A binder to the DUF421 domain-containing protein from a Clostridiaceae bacterium had to recognize a site made mostly of β-strands, with a helix alongside. Aromatic rings, small polar groups and basic side chains lay close together there. The chemical problem was to cover the rings without burying polar groups that then lacked a partner. The binder was a 119-residue nanobody.

Target sequence: MNLERDVDRWVLQELVTYYFGLGSENMEFNVSTDHCGNLTIHASGKIPFIDELPLDELRRSLNNGRAAEVELYYGQLAEVQQGEVNLQLLGDLIDWGKVTIANDVLYISVFRNNNL

Starting nanobody: EVQLVESGGGVVQPGGSLRLSCAASGSTSGLVLMAWYRQAPGKQRELVALIYSDGLTLSADSVKGRFTISRVNAKDTVYLQMNSLRPEDTALYYCYMDTMRGGIEREYWGQGTLVTVSS

Predicted starting complex, target first:
């Protein structure tokens, strides 16, 4: 089993869970890898009550630093299937995340370097 | 340090076209995205269009089909082609750049270029 592809899938799963947890409708996810295998995901979705979203906490969680130990154990923990995302876990799997808001749409882009 | 210099603003009649450009000076390593924002008098600054470093673009619903953002590879210059301009597009247009290096995010704003759509 290719661990990097498993982690890439887990990053997408956490983003999808996050948007569902916010009650988002009309979600879009663009997933790509470059020729070096690095992962980029661009997510967007309309968020009800977007003005109440804790943006500073979201930005910090996505940029709190990647943790290789979490990557090793993530598959053993199984996905959290309770409709709630752990932003700390998402941040542990990525190198950085960018949050942009336009009107009621939340844009999140995440990057994971798989070429270390 | 990065500086953004916009150009291309002006006065145009409804239905006309303009092309804005924004040149970045300085190092742009770690580029995440470049974007255009606009601010009309009495309104909040709003996103018009953005382009991520991998080339994916997004546009606000109000300008879809009329405005196109693009970036020249190997140069950190971004363009906004504005077609079928309307009076409600009148605003000060700002170039924006976001970079991430070593876990440190930096945001840069231009001074703005005025676009006026009037007969």
């Amino acid at each position: 089993m290719n661990l990097e592809r498993d982690v890439d899938r887990w990053v997408l799963q956490e983003l999808v869970t996050y948007y569902f947890g916010l009650g988002s409708e009309n979600m879009e996810f663009n997933v790509s890898t470059d020729h070096c295998g690095n992962l980029t995901i661009h997510a967007s979705g309309k968020i009800p009550f977007i003005d109440e979203l804790p943006l500073d906490e979201l930005r910090r969680s996505l940029n709190n630093g990647r943790a290789a130990e979490v990557e090793l154990y993530y598959g053993q923990l199984a996905e959290v299937q309770q409709g709630e995302v752990n932003l700390q876990l998402l941040g542990d799997l990525i190198d950085w995340g960018k949050v942009t808001i336009a009107n009621d749409v939340l844009y999140i882009s995440v990057f994971r370097n798989n070429n270390l | 340090e990065v500086q953004l210099v916009e150009s291309g603003g002006g006065v145009v009649q409804p239905g006309g076209s303009l092309r804005l450009s924004c040149a970045a000076s300085g190092s742009t390593s770690g580029l995440v995205l470049m974007a255009w924002y606009r601010q009309a008098p009495g309104k909040q600054r709003e996103l018009v269009a953005l382009i991520y470093s991998d080339g994916l673009t997004l546009s606000a619903d109000s300008v879809k089909g009329r405005f196109t953002i693009s970036r020249v590879n190997a140069k950190d210059t971004v363009y906004l082609q504005m077609n079928s301009l309307r009076p409600e597009d009148t605003a000060l247009y700002y170039c924006y750049m976001d970079t991430m290096r070593g876990g440190i995010e930096r945001e840069y704003w231009g001074q703005g270029t005025l676009v006026t759509v009037s007969s």

The structures and binding effects described here were predicted by computation, and none is an experimental finding. Residues are numbered sequentially along each chain, without an antibody numbering scheme. Each mutant was compared with its parent, the best design up to that point.

## Mutant 1: M100V

The binder's Met100, in CDR3, lay against the target's Trp96. Its replacement by valine was predicted to be damaging. Val100 still reached the indole, but the binder's Leu56 lost contact with the target's Asn30. The shorter, branched side chain may have altered how this parent sat on the strands.

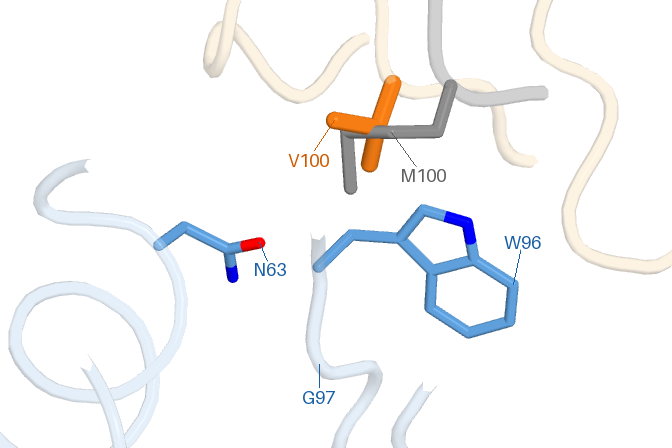
M100V near the target's Asn63, Trp96 and Gly97, with the old side chain in gray, the new one in orange and target residues in blue. These views use one predicted model apiece and draw its polar contacts as dashes; the text goes by what most predictions agree on, which may be fewer bonds.

## Mutant 2: L58F and D98F

Leu58 in CDR2 touched the target's Tyr107, while Asp98 in CDR3 lay against the target's Lys98 and formed a salt bridge with it. Putting phenylalanine at both positions was predicted to be severely damaging. No reliable binding pose emerged. Two added rings may have crowded the interface, but neither could be blamed individually.

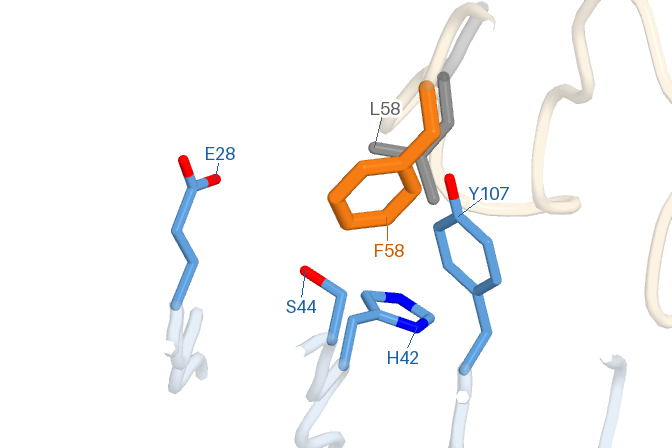
L58F with the target's Glu28, His42, Ser44 and Tyr107.

## Mutant 3: Y52H and D98E

Tyr52 in CDR2 covered the target's His42 and Ser109 and hydrogen-bonded to the serine. It became histidine, while the binder's Asp98, paired with the target's Lys98, was lengthened to glutamate. The prediction was strongly damaging, and the complex could not be modelled with confidence. The smaller ring, the longer acid or both could have been responsible.

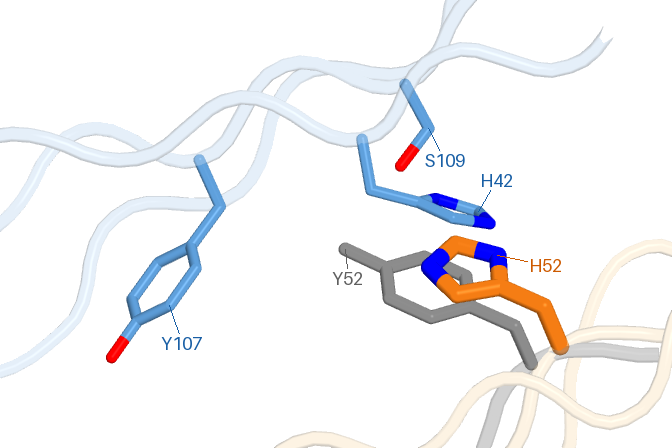
Y52H with the target's His42, Tyr107 and Ser109.

## Mutant 4: E105D

Glu105 in CDR3 was another salt-bridge partner of the target's Lys98. Shortening it to aspartate was predicted to be damaging. Asp105 only grazed the lysine, and the binder's Leu33 lost its contact there too. In this parent the carboxylate apparently needed the reach of the extra methylene.

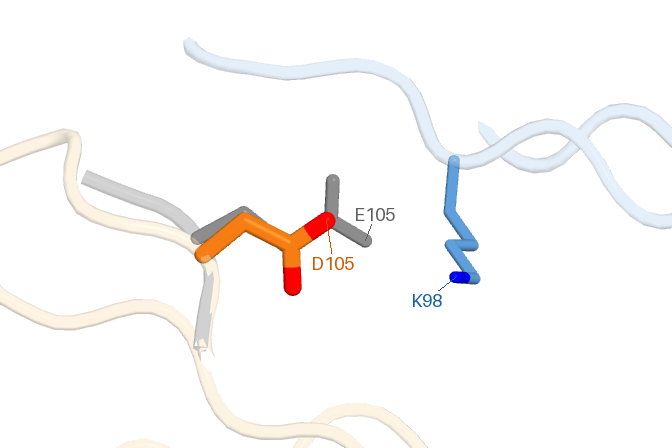
E105D beside the target's Lys98.

## Mutant 5: E107D

The third CDR3 acid paired with the target's Lys98 was Glu107. Aspartate here was predicted to be damaging. It made no persistent contact with the target, which suggested that the charge, though conserved, now fell short of its partner.

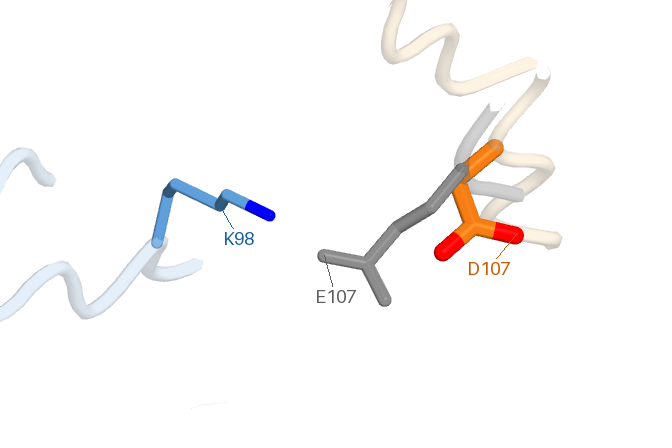
E107D and the target's Lys98.

## Mutant 6: L58H

The binder's Leu58, resting on the target's Tyr107, was changed to histidine. This was predicted to be advantageous, and the mutant became the parent. His58 lay against the same tyrosine. A compact, polar ring may have suited the phenol better than an aliphatic branch did, although no new interaction explained the gain.

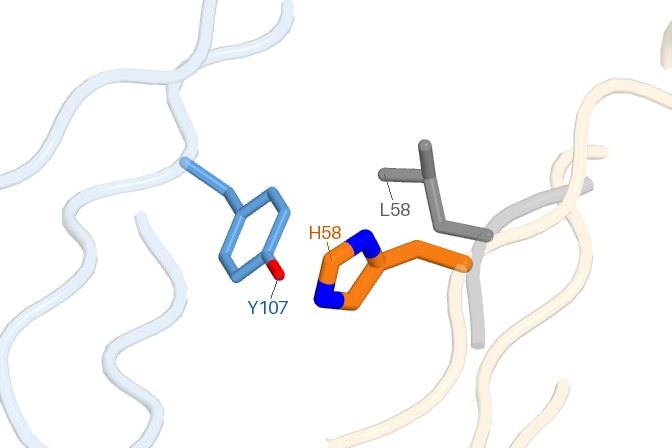
L58H beside the target's Tyr107.

## Mutant 7: L56W

Leu56 in CDR2 spanned the target's Asn30 and His42. Tryptophan in its place was predicted to be damaging. Trp56 kept both contacts, and the binder's Tyr52 regained a hydrogen bond to the target's Ser109 that the parent lacked. The contacts therefore did not account for the result.

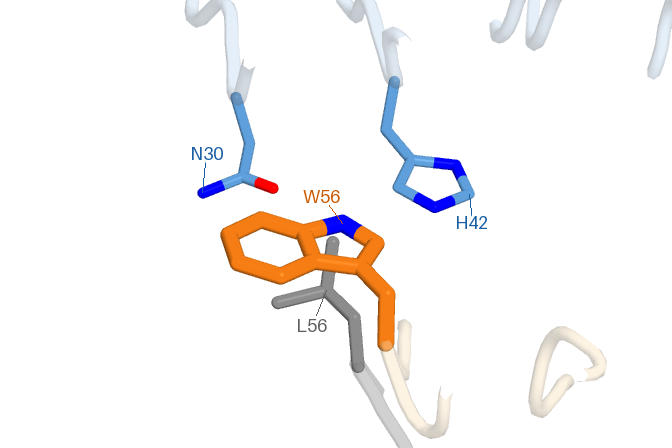
L56W with the target's Asn30 and His42.

## Mutant 8: Y52S

The binder's Tyr52, still touching the target's His42 and Ser109, was reduced to serine. The change was predicted to be severely damaging, and no dependable pose was found. Serine retained a hydroxyl but could neither place it as far out nor replace the ring, so this part of the site was probably left uncovered.

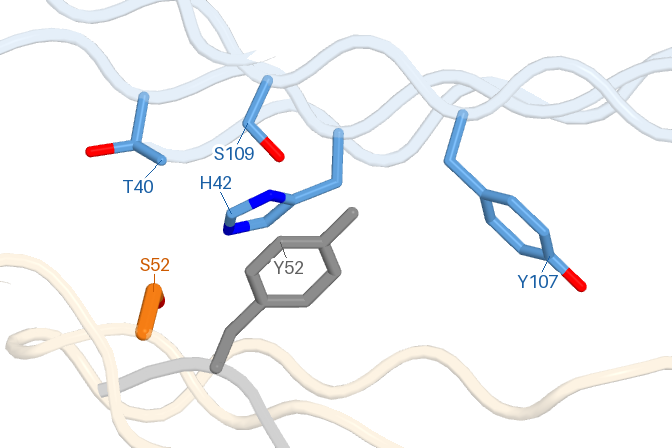
Y52S with the target's Thr40, His42, Tyr107 and Ser109.

## Mutant 9: D98G

Glycine replaced the binder's Asp98, which had both packing and a salt bridge with the target's Lys98. The change was predicted to be advantageous and was carried forward.

Gly98 hardly touched the lysine, but contacts shifted elsewhere. The binder's Leu47 and Leu50 met the target's Tyr107, and its Glu105 gained a salt bridge to Arg59 on the target's helix, while its Tyr52 left the target's Ser109. Three acids around one lysine may have been more than was useful, and removing this one perhaps eased repulsion and let CDR3 settle differently.

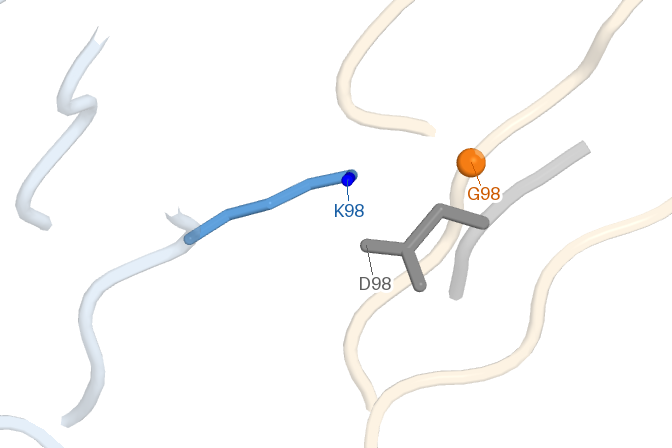
D98G beside the target's Lys98.

## Mutant 10: Y52F and E107R

The binder's Tyr52, now resting on the target's His42, lost its hydroxyl, and its Glu107, paired with the target's Lys98, became arginine. Together the changes were predicted to be damaging. Phe52 stayed on the histidine, whereas Arg107 gave up the salt bridge and brought a positive charge close to the target's Arg59. Repulsion was a plausible cause, but the cost of the missing hydroxyl was not separated from it.

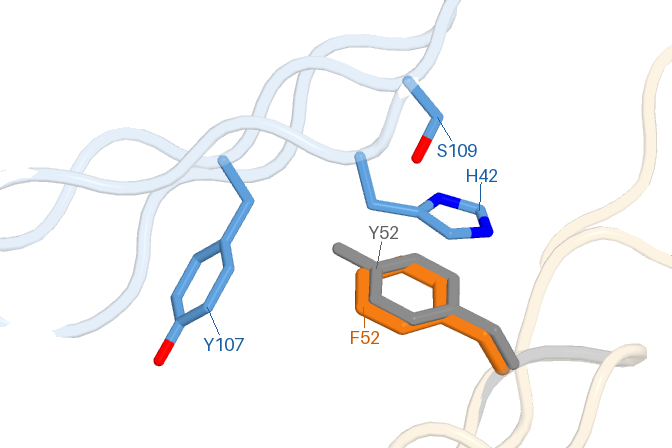
Y52F with the target's His42, Tyr107 and Ser109.

## Mutant 11: Y52L

Leucine was substituted for the binder's Tyr52 where it lay on the target's His42. The predicted effect was highly damaging. Leu52 still touched the histidine, but the binder's Asp54 lost its hydrogen bond to that residue and Leu56 lost its packing there. Framework Leu47 also parted from the target's Tyr107. Taken with the serine mutant, this suggested that a large, flat ring supported the surrounding contacts in a way that hydrophobicity alone could not.

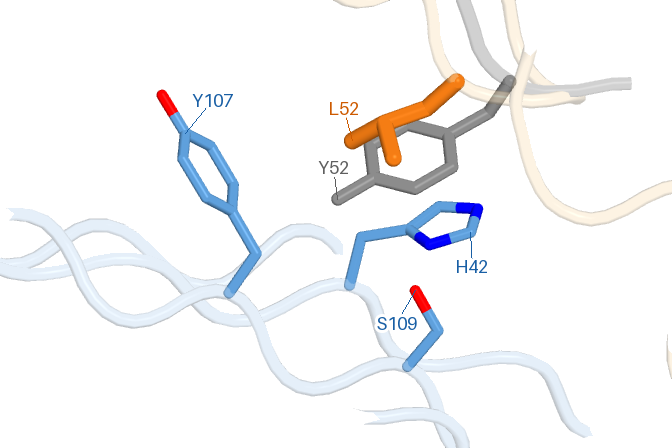
Y52L with the target's His42, Tyr107 and Ser109.

## Mutant 12: E107D

The binder's Glu107, bridging to the target's Lys98, was shortened again, now in a parent carrying His58 and Gly98. This time the change was predicted to be tolerated, with no clear gain, and it was not kept. Asp107 held the salt bridge. The binder's Glu105 added packing on the target's Arg59 and a hydrogen bond to the backbone of its Val99, while the binder's Leu33 lost the lysine. The altered parent apparently brought the shorter acid within reach.

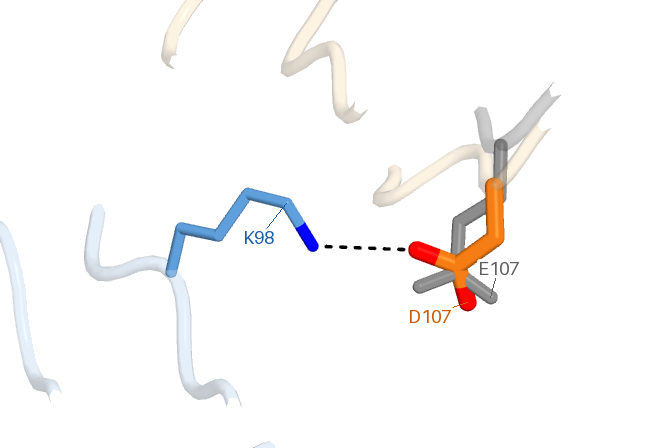
E107D and the target's Lys98.

## Mutant 13: M100V

The binder's Met100 now touched the target's Lys98 as well as Trp96. Valine was predicted to be tolerated, ranking about level with the parent, which was retained. Val100 preserved both contacts, and the binder's Glu105 again gained packing on the target's Arg59 and a bond to the Val99 backbone. A smaller nonpolar side chain seemed sufficient in this setting.

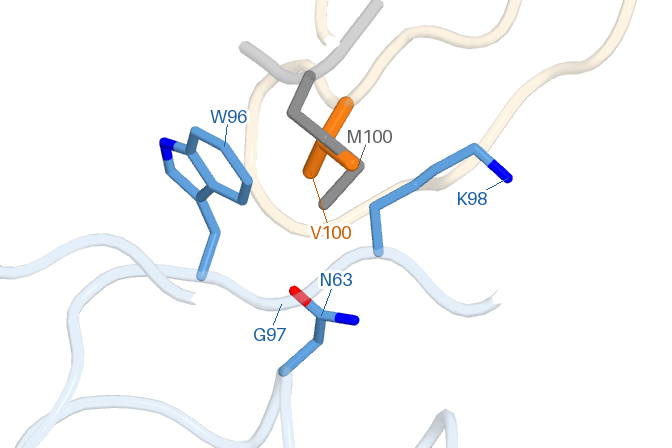
M100V with the target's Asn63, Trp96, Gly97 and Lys98.

## Mutant 14: M100V and E105D

Two CDR3 residues were shortened together: Met100, on the target's Trp96 and Lys98, and Glu105, which lay against that lysine and formed salt bridges with both it and Arg59. The combination was predicted to be advantageous and became the new parent.

Val100 kept both contacts. Asp105 packed against and paired with both basic residues, and also hydrogen-bonded to the target's Val99 backbone. The binder's His58 gained a hydrogen bond to the target's Tyr107, its Tyr96 packed on the target's Thr100, and its Glu107 switched from the lysine to the arginine. Since valine alone had been neutral, the aspartate probably made the difference, at least alongside valine. The short acid that had once missed its partner now appeared to fit between two.

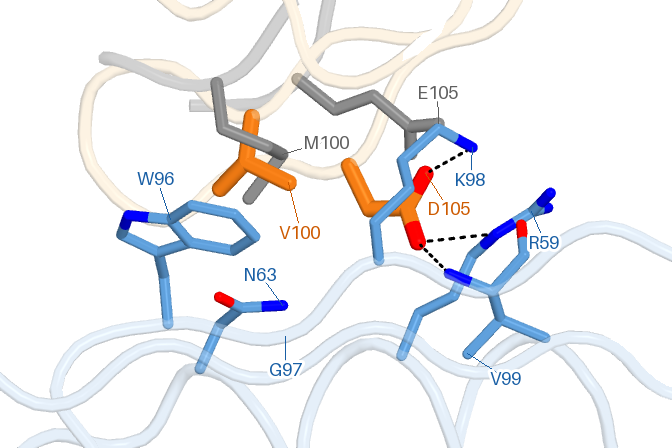
E105D and M100V with the target's Arg59, Trp96, Lys98 and Val99.

## Mutant 15: L33M and G103T

Leu33 in CDR1 touched the target's Lys98, and Gly103 in CDR3 just brushed the target's Asn63. Changing them to methionine and threonine, respectively, was predicted to be damaging. Met33 moved to the target's Thr100, which the binder's Tyr96 no longer packed against, and Thr103 met the asparagine. The binder's Glu107 regained its bridge to the lysine. Displaced packing or a stiffer loop might explain the loss, but the two changes were not tested separately.

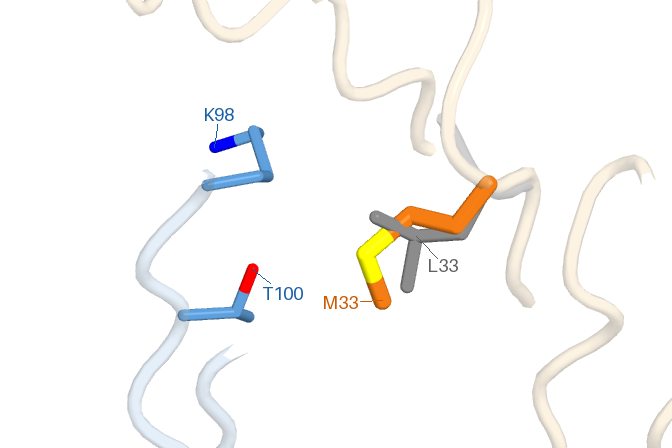
L33M with the target's Lys98 and Thr100.

## Mutant 16: V100D

The binder's Val100, against the target's Trp96 and Lys98, was changed to aspartate. This was predicted to be severely damaging. Asp100 remained on the indole but formed no salt bridge with the lysine. The binder's Leu33 lost the lysine, and its Tyr96 lost packing on the target's Thr100, although its Glu107 recovered the lysine bridge. Holding an unpaired carboxylate against a ring probably carried a desolvation cost that methionine and valine avoided.

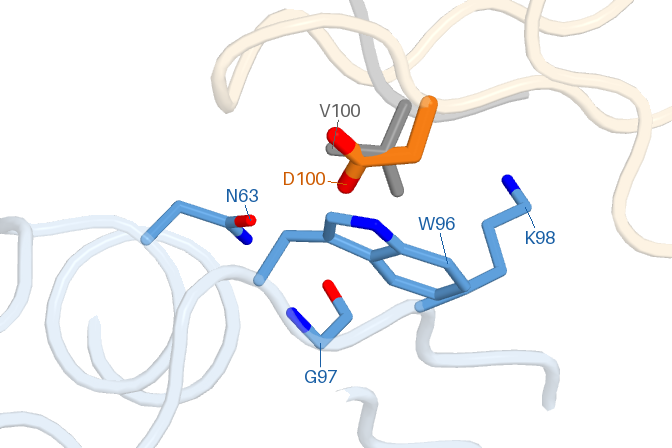
V100D with the target's Asn63, Trp96, Gly97 and Lys98.

## The final design and the site's preferences

The best design was mutant 14, carrying L58H, D98G, M100V and E105D. It was predicted to bind far better than the starting nanobody, and its interface was modelled with confidence.

Final nanobody: EVQLVESGGGVVQPGGSLRLSCAASGSTSGLVLMAWYRQAPGKQRELVALIYSDGLTHSADSVKGRFTISRVNAKDTVYLQMNSLRPEDTALYYCYMGTVRGGIDREYWGQGTLVTVSS

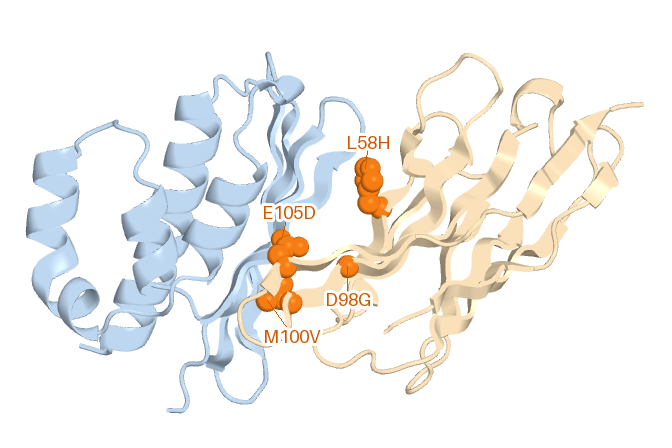
The final complex, with the target in pale blue, the binder in pale orange and the side chains that differ from the start as orange spheres.

Around the target's His42, the predictions favored the binder's Tyr52, flanked by a hydrogen-bonding Asp54 and by leucine rather than tryptophan at position 56. At the target's Tyr107 they favored a polar ring, the binder's His58, with its Leu47 and Leu50 packed alongside. The target's Trp96 and Lys98 were best covered by nonpolar side chains: the binder's Val32 and Val100 on both, and its Leu33 on the lysine. The binder's Tyr96 added hydrogen bonds to the target's Lys98 and Thr100.

For the target's Arg59 and Lys98, the placement of acids appeared to matter more than their number. The favored binder had Asp105 bridging both, Glu107 paired with the arginine and glycine at position 98, and the best length for each acid depended on the rest of the design. The predictions argued against a small or aliphatic residue at binder position 52, an acid at position 100 and, less certainly, a positive charge at position 107.